Researcher: The target is ferrous ion uptake protein A from Bacillota.

Target sequence: MTLAQATRGQRLLIAAIPDAAIRAQAIRFGIAEGAEVECYEKLPAGPIVIGRGKQEIAIGRRLAENIEVKPA

Starting minibinder: MNLEKKKEIVRKLRDLVLEMPGPPVRAIPSPDYDSMPPEEAFRDLFGMFLFLERGSLRQGEMSEEERKEKREIAEKYYEEFKNQ

Folding the sequences together gives this model.
């Protein structure tokens, strides 16, 4: 599944980020393969909000569609 | 419909989102708003603005005066976009 398909309250592991440019961008915010995140909310037809440690991060929807996740 | 004006407004909103106070509340934009339908891009960015506004105020990273100023700008862009 993709991060854009997550639902509020799900804890997720980042399984893969196939696109290298997206992967490089995500790593700068601590979002890498094996990282654990929680889906905090999904704005209607808009960004996906996740939590990681003390950070809350709104991720653009098209970016989230390119991040593969699995249940943690 | 004026596609170029809609794209201009999207770029202005992106710049506003990028000016919002940073950590621990952050936003990571989608890869290419210019190639996206303008309505999709605007919705993505406006959602980021609202999230950043709420989070930055909660964390004390933004004064009420700054919040009001940023909100007025964002609402102006929303009205301009809607009226295209």
């Amino acid at each position: 599944m993709t991060l854009a398909q997550a639902t509020r309250g799900q804890r997720l592991l980042i399984a893969a980020i196939p696109d290298a440019a997206i992967r490089a961008q995500a790593i700068r915010f601590g979002i890498a393969e094996g990282a654990e995140v929680e889906c905090y909310e999904k704005l209607p037809a808009g960004p996906i909000v996740i939590g990681r440690g003390k950070q809350e991060i709104a991720i653009g929807r098209r970016l989230a569609e390119n991040i593969e996740v699995k249940p943690a | 419909m004026n596609l170029e004006k809609k794209k201009e407004i999207v770029r202005k909103l992106r710049d506003l989102v990028l000016e919002m106070p940073g950590p621990p509340v952050r936003a990571i934009p989608s890869p290419d708003y210019d190639s996206m339908p303008p309505e999709e891009a605007f919705r993505d960015l406006f959602g980021m603005f609202l999230f950043l506004e709420r989070g930055s105020l909660r964390q004390g990273e933004m004064s009420e005066e700054e919040r009001k100023e940023k909100r007025e700008i964002a609402e102006k862009y929303y009205e301009e976009f809607k009226n295209q």

Modeller: All structures and shifts in binding discussed here are computed, with no measurement to confirm them.

Researcher: Does L18E/A27V in the binder compromise recognition of the target?

Modeller: Yes, predicted recognition is severely compromised, so the starting sequence remains the working design. Binder L18, in helix 1, has no steady target contact, and A27, on the binder's strand, only grazes target A58. The candidate cannot be placed reliably, and those sparse contacts do not explain why.

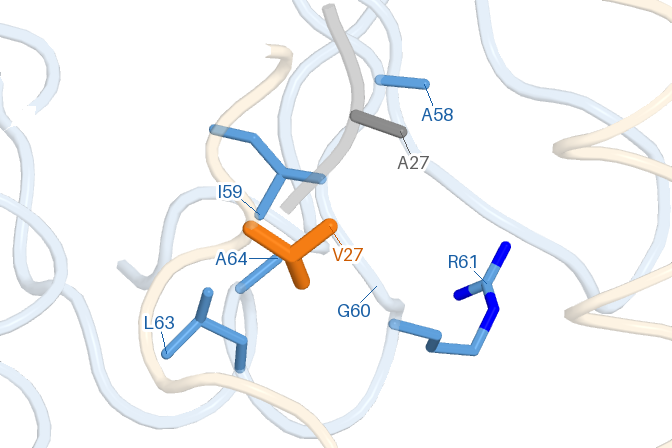
A27V overlaid on the earlier pose near target A58, I59 and G60, with the old side chain gray, the new one orange and target residues blue. Only one of the repeated predictions is pictured each time, with dashes for its possible hydrogen bonds; the text follows the consensus of the predictions, so the two can differ.

Researcher: True or false: P24D/M48H binds less tightly than the working design.

Modeller: True, it is predicted to bind far less tightly and is dropped. Binder loop residue P24 makes a backbone hydrogen bond with target E56, while M48 in binder helix 2 rests against target P47. No dependable complex emerges afterwards. Polar histidine may suit that proline surface poorly, but either replacement could be responsible.

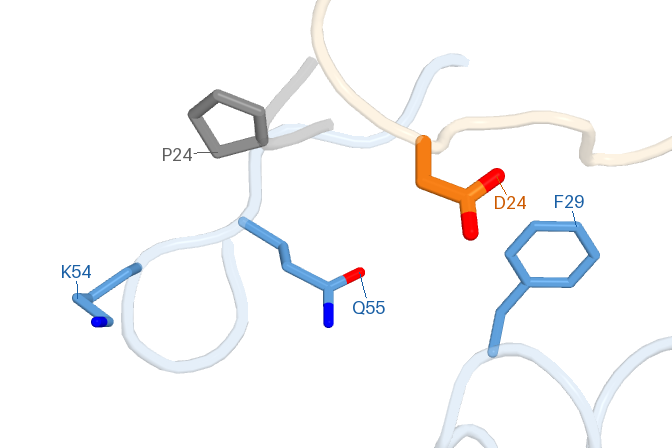
P24D overlaid on the earlier pose near target F29, K54 and Q55.

Researcher: How does I28R/F51Y stack up against the working design on binding?

Modeller: Far behind in the predictions, so neither is kept. Binder I28 reaches from the strand to target Q25, F29, I57 and L63, and binder F51 in helix 2 covers target V49, E56, I57 and A58. The candidate has no trustworthy placement, perhaps because it brings a charge and a hydroxyl to largely nonpolar surfaces.

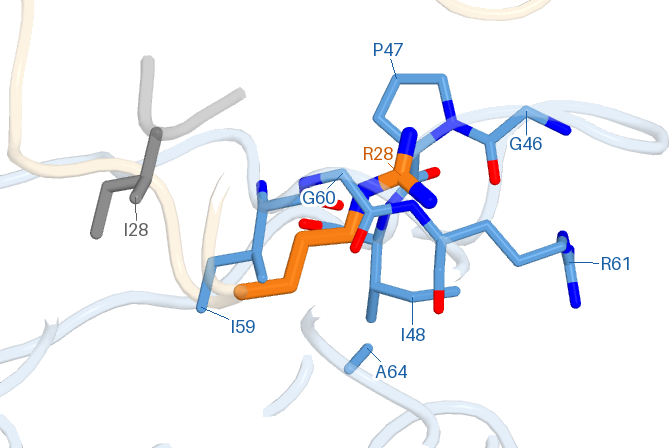
I28R overlaid on the earlier pose near target P47, I59 and G60.

Researcher: Does R26E/E40D compromise recognition?

Modeller: Yes, modelled recognition falls sharply, and the pair is discarded. Binder R26 touches target F29 and pairs its backbone with target E56 and A58. Binder E40, in helix 2, forms a salt bridge with target R62. Aspartate may be too short for that bridge, although the new arrangement is too uncertain to tell.

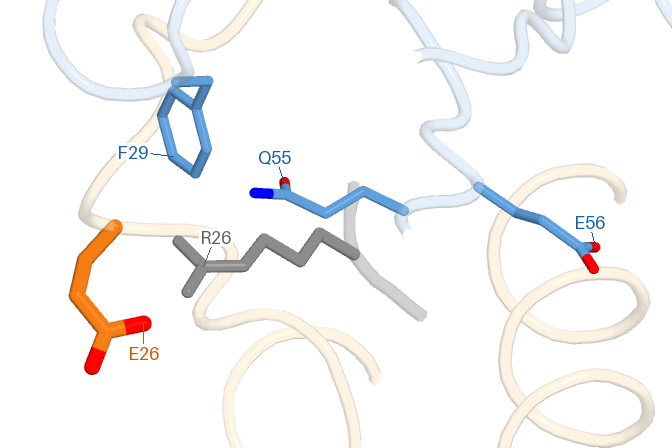
R26E overlaid on the earlier pose near target F29, Q55 and E56.

Researcher: True or false: D44K/R58A binds less tightly than the working design.

Modeller: True, computed binding is much weaker, so both are rejected. In binder helix 2, D44 lies against target G60 and hydrogen-bonds to the backbone of target R61, while binder R58 pairs with target E56. The candidate finds no convincing position. Lysine cannot accept that hydrogen bond and alanine cannot form a salt bridge, so both may contribute.

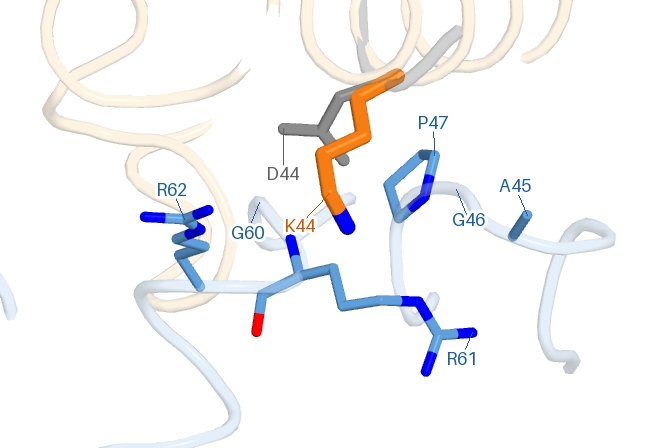
D44K overlaid on the earlier pose near target G60, R61 and R62.

Researcher: How does R26W/F51Y stack up on binding?

Modeller: It is predicted to fall far behind the working design, which stays. With no reliable complex, there is no telling what replaces binder R26's contact with target F29, or binder F51's with target V49 and I57. Both candidates containing F51Y fare badly, which casts suspicion on the hydroxyl without isolating it.

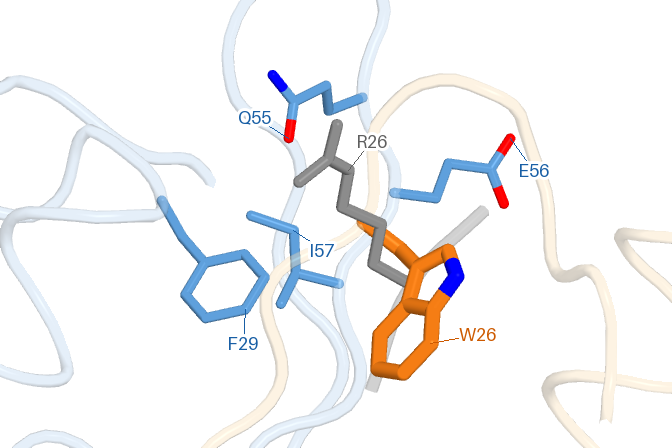
R26W overlaid on the earlier pose near target F29, E56 and I57.

Researcher: Does P24N/L50S compromise recognition?

Modeller: No, predicted recognition improves, and this becomes the working design. Binder N24 keeps the backbone bond to target E56 and adds contact with target K54. Binder position 50, in helix 2, has no steady target contact either way. Elsewhere, binder I28 gains target I59 and binder Q59 hydrogen-bonds to target E56, while binder F51 loses target I57. Removing proline may let the loop settle better, though the replacements are not separated.

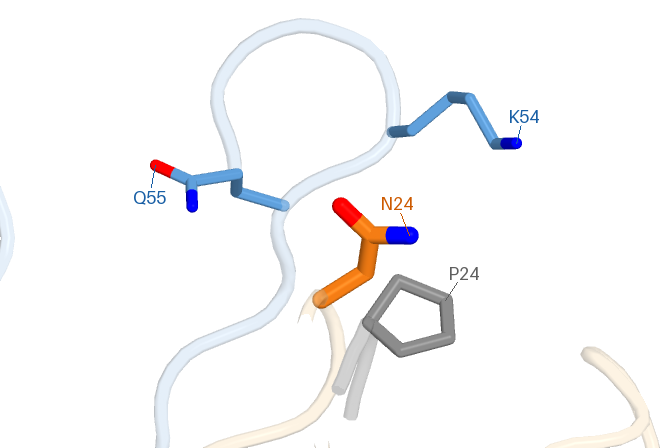
P24N beside target K54 and Q55.

Researcher: True or false: A27V/S56L binds less tightly than the working design.

Modeller: False; it is predicted to bind more tightly, and both carry forward. Binder V27 brushes target I57 as well as the F29 and A58 that alanine grazes. Binder position 56, in helix 2, still makes no steady contact. Binder P23 gains a backbone hydrogen bond to target Q55, and binder F51 recovers target I57. Valine's preference for strands may help, as may leucine's for helices. This also points toward L18E as the trouble in the first candidate, although the backgrounds differ.

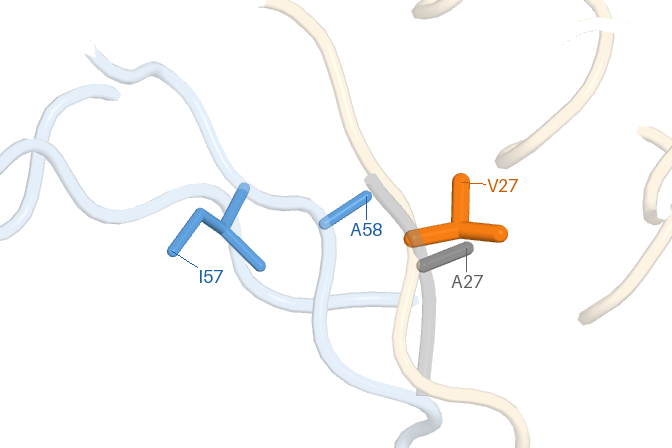
A27V beside target I57 and A58.

Researcher: How does I28F/G47Y stack up against the working design?

Modeller: Behind it on predicted binding, so it is set aside. Binder F28 adds target I22, A26 and I31 but gives up L63. In binder helix 2, Y47 presses against target L43, G46 and P47, where glycine hardly reaches. Meanwhile, binder P29 loses its backbone bond to target Q25, and binder D44 loses target G60. The larger rings may gain their contacts by displacing neighbors.

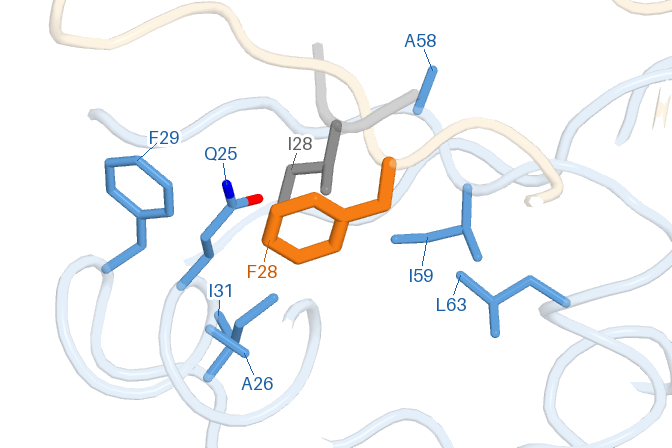
I28F among target Q25, A26, F29, I31, I59 and L63.

Researcher: Does V27Y/P29H compromise recognition?

Modeller: Yes, heavily in the predictions, and the working design stands. Binder Y27 sits more firmly on target A58 than valine does, and binder loop residue H29 retains the backbone bond to target Q25. Binder M48 gains target A58, but binder S30 loses its hydrogen bond to target R62, and binder D44 leaves target G60. The added bulk may disturb the fit along that target stretch.

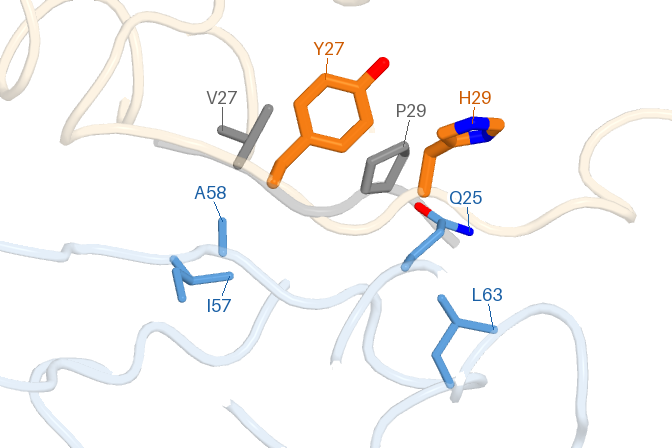
V27Y/P29H near target Q25, I57, A58 and L63.

Researcher: True or false: N24D/M48F binds less tightly than the working design.

Modeller: True, modelled binding is far weaker, so neither stays. Binder D24 adds a salt bridge to target K54, and binder F48 spreads from target P47 onto A58, I59 and G60. However, binder I28 and P29 both lose target Q25, and binder S30 loses its bond to target R62. The ring may wedge the partners apart, outweighing the local gains.

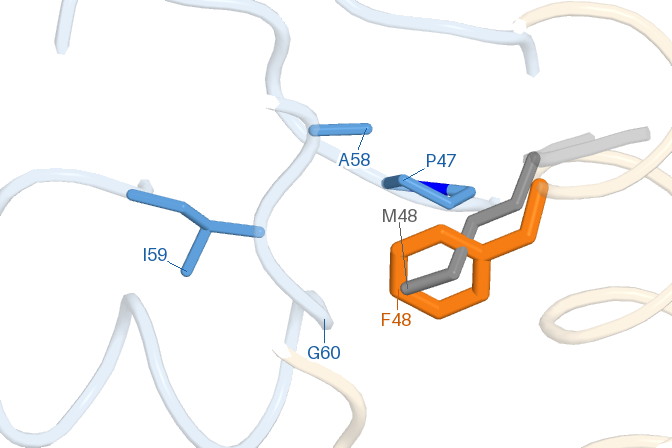
M48F beside target P47, A58, I59 and G60.

Researcher: How does P29Y/R58H stack up on binding?

Modeller: It is computed to trail the working design and is not adopted. Binder Y29 preserves the backbone bond to target Q25, but binder H58 loses arginine's salt bridge to target E56, plausibly because histidine is shorter and mostly neutral. Binder I28 also trades target L63 for A26, while binder S30 and D44 lose their links to target R62 and G60, respectively.

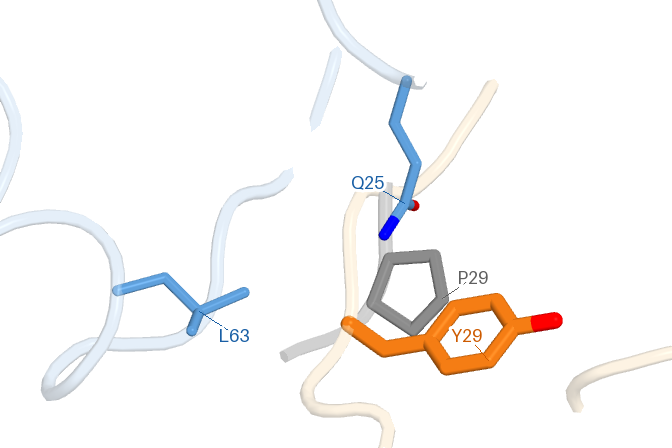
P29Y near target Q25 and L63.

Researcher: Does N24W/D44G compromise recognition?

Modeller: Yes, a large loss is predicted, and the pair is dropped. Binder N24 normally lies against target K54, and binder D44 engages target G60 and R61. The candidate's position is unresolved. Glycine removes the carboxylate and can loosen a helix, while tryptophan may crowd the loop, so either could be the cause.

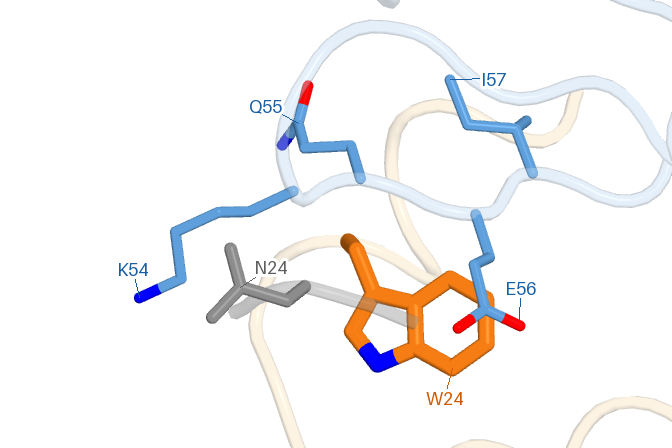
N24W overlaid on the earlier pose near target K54, Q55 and E56.

Researcher: True or false: M36V/D44Y binds less tightly than the working design.

Modeller: True, it is expected to bind much less tightly and is rejected. Binder loop residue V36 only skims target R62, which methionine lies against. Binder Y44 reaches target P47 and bonds to the backbone of target G60 instead of R61. Binder D32 and S35 pick up target R62, but binder S30 and E40 lose it, and binder I28 loses its backbone bond to target G60. Tyrosine may be too large to preserve this network.

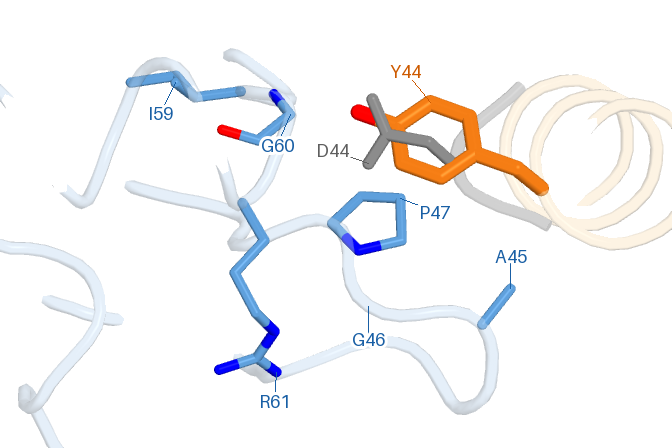
D44Y near target P47, G60 and R61.

Researcher: How does Y33L/E40Y stack up against the working design?

Modeller: Behind it on modelled binding, so nothing changes. Binder loop residue Y33 lightly touches target G60, and binder E40 forms a salt bridge with target R62. Neither replacement holds a steady contact, and binder P23 and P29 lose their backbone bonds to target Q55 and Q25. The missing charge pair is a plausible contributor.

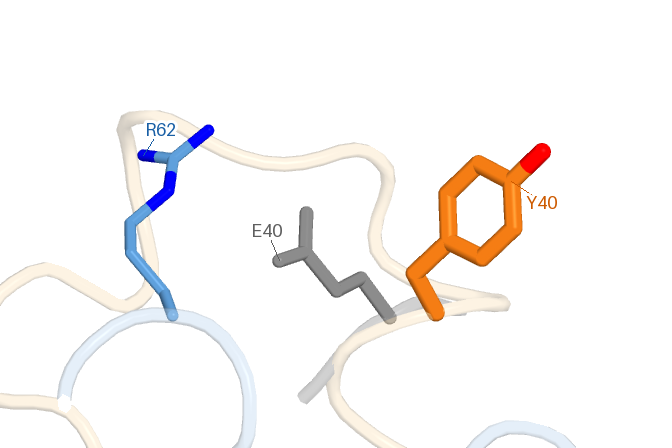
E40Y near target R62.

Researcher: Does P31E/M36W compromise recognition?

Modeller: Yes, predicted recognition declines, and both are left behind. In the binder loop, E31 loses proline's faint contact with target Q25, while binder W36 rests on target R62 as methionine does. The backbone bonds from binder P23 and P29 disappear again. A change in loop shape could explain this, though neither replacement is isolated.

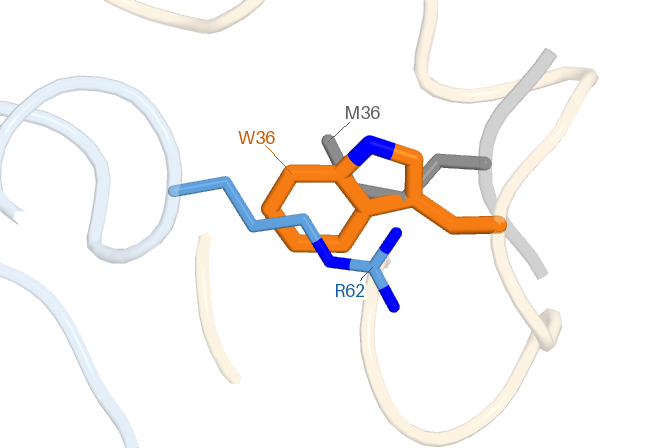
M36W beside target R62.

Researcher: True or false: R26N/G55A binds less tightly than the working design.

Modeller: False; computed binding is tighter, and both join the working design. By this stage binder R26 offers only backbone bonds to target E56 and A58. Asparagine keeps those and restores contact with target F29. Binder A55 just reaches target E56, where glycine has no steady contact, and may also stiffen helix 2. Either could supply the gain.

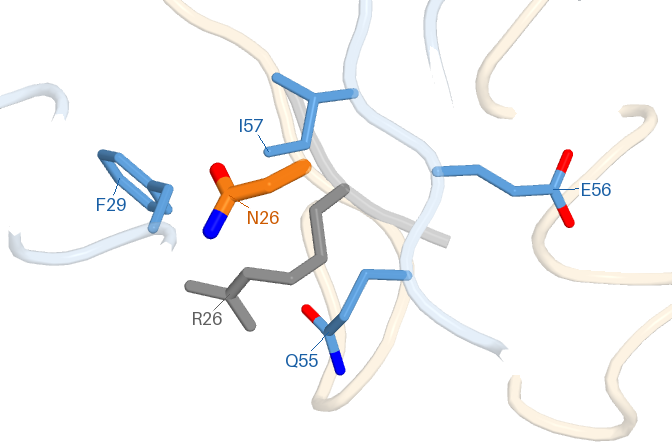
R26N near target F29, Q55, E56 and I57.

Researcher: How does N24G/M36D stack up on binding?

Modeller: Behind the working design in the predictions, so it is not kept. Binder G24 retains the backbone bond to target E56 but loses asparagine's contact with target K54 and its hydrogen bond to target Q55. Binder Q59 also loses its bond to target K54. Binder D36 stays against target R62 and adds a salt bridge, which apparently does not compensate.

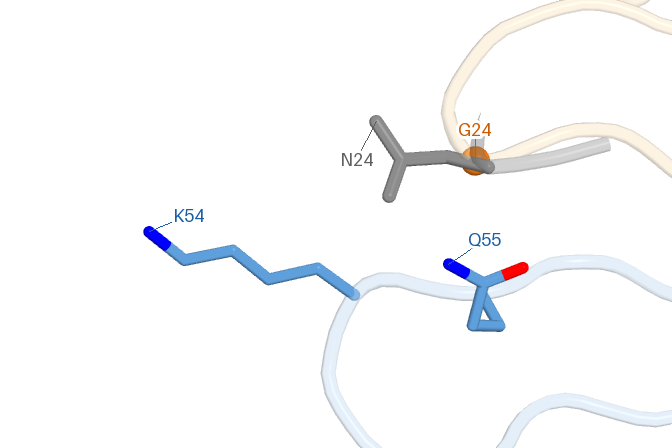
N24G beside target K54 and Q55.

Researcher: Does P31L/F51E compromise recognition?

Modeller: Yes, modelled recognition drops steeply, and the working design is retained. Binder L31 reaches target I22, where proline has no steady contact. Binder E51 keeps target V49 but loses E56, I57 and A58, and meets target E41. Replacing an aromatic ring with a negative charge near two target glutamates is the likelier cause.

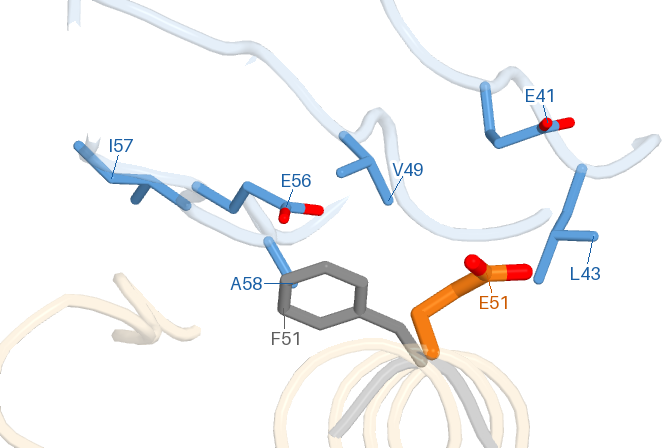
F51E among target E41, V49, E56, I57 and A58.

Researcher: Which design is best overall?

Modeller: The one combining P24N/L50S, A27V/S56L and R26N/G55A. It is predicted to bind far better than the start, with a confidently modelled interface.

Final sequence: MNLEKKKEIVRKLRDLVLEMPGPNVNVIPSPDYDSMPPEEAFRDLFGMFSFLERALLRQGEMSEEERKEKREIAEKYYEEFKNQ

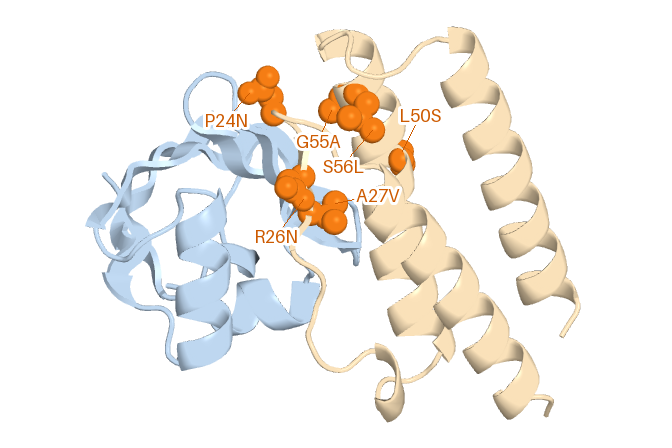
The whole final complex, with the target pale blue, the binder pale orange and side chains that differ from the start as orange spheres.

Researcher: What does this target want from a binder?

Modeller: The predictions favor backbone pairing from binder positions 24, 26 and 28 to target E56, A58 and G60. Modest side chains suit this stretch: asparagine at 24 beside target K54 and Q55, asparagine at 26 against target F29, valine at 27, and isoleucine at 28 among target F29, I57, I59 and L63. From binder helix 2, they favor flexible, nonpolar M48 on target P47 and aromatic F51 over target V49 and A58.

Around that core, the favored design sets binder D44 against the backbone of target R61 and surrounds target R62 with binder S30, D32, M36 and E40. Binder R54 and R58 answer the negative charges of target E41 and E56.

The predictions argue against charge at binder positions 28 and 51, new aromatic rings at 27, 28, 44 and 48, and giving up binder E40, D44 or R58. Because replacements come in pairs, each of these preferences is an inference. Extra contacts or a new salt bridge repeatedly accompany weaker predicted binding when existing hydrogen bonds are lost, so the favored changes leave that network intact.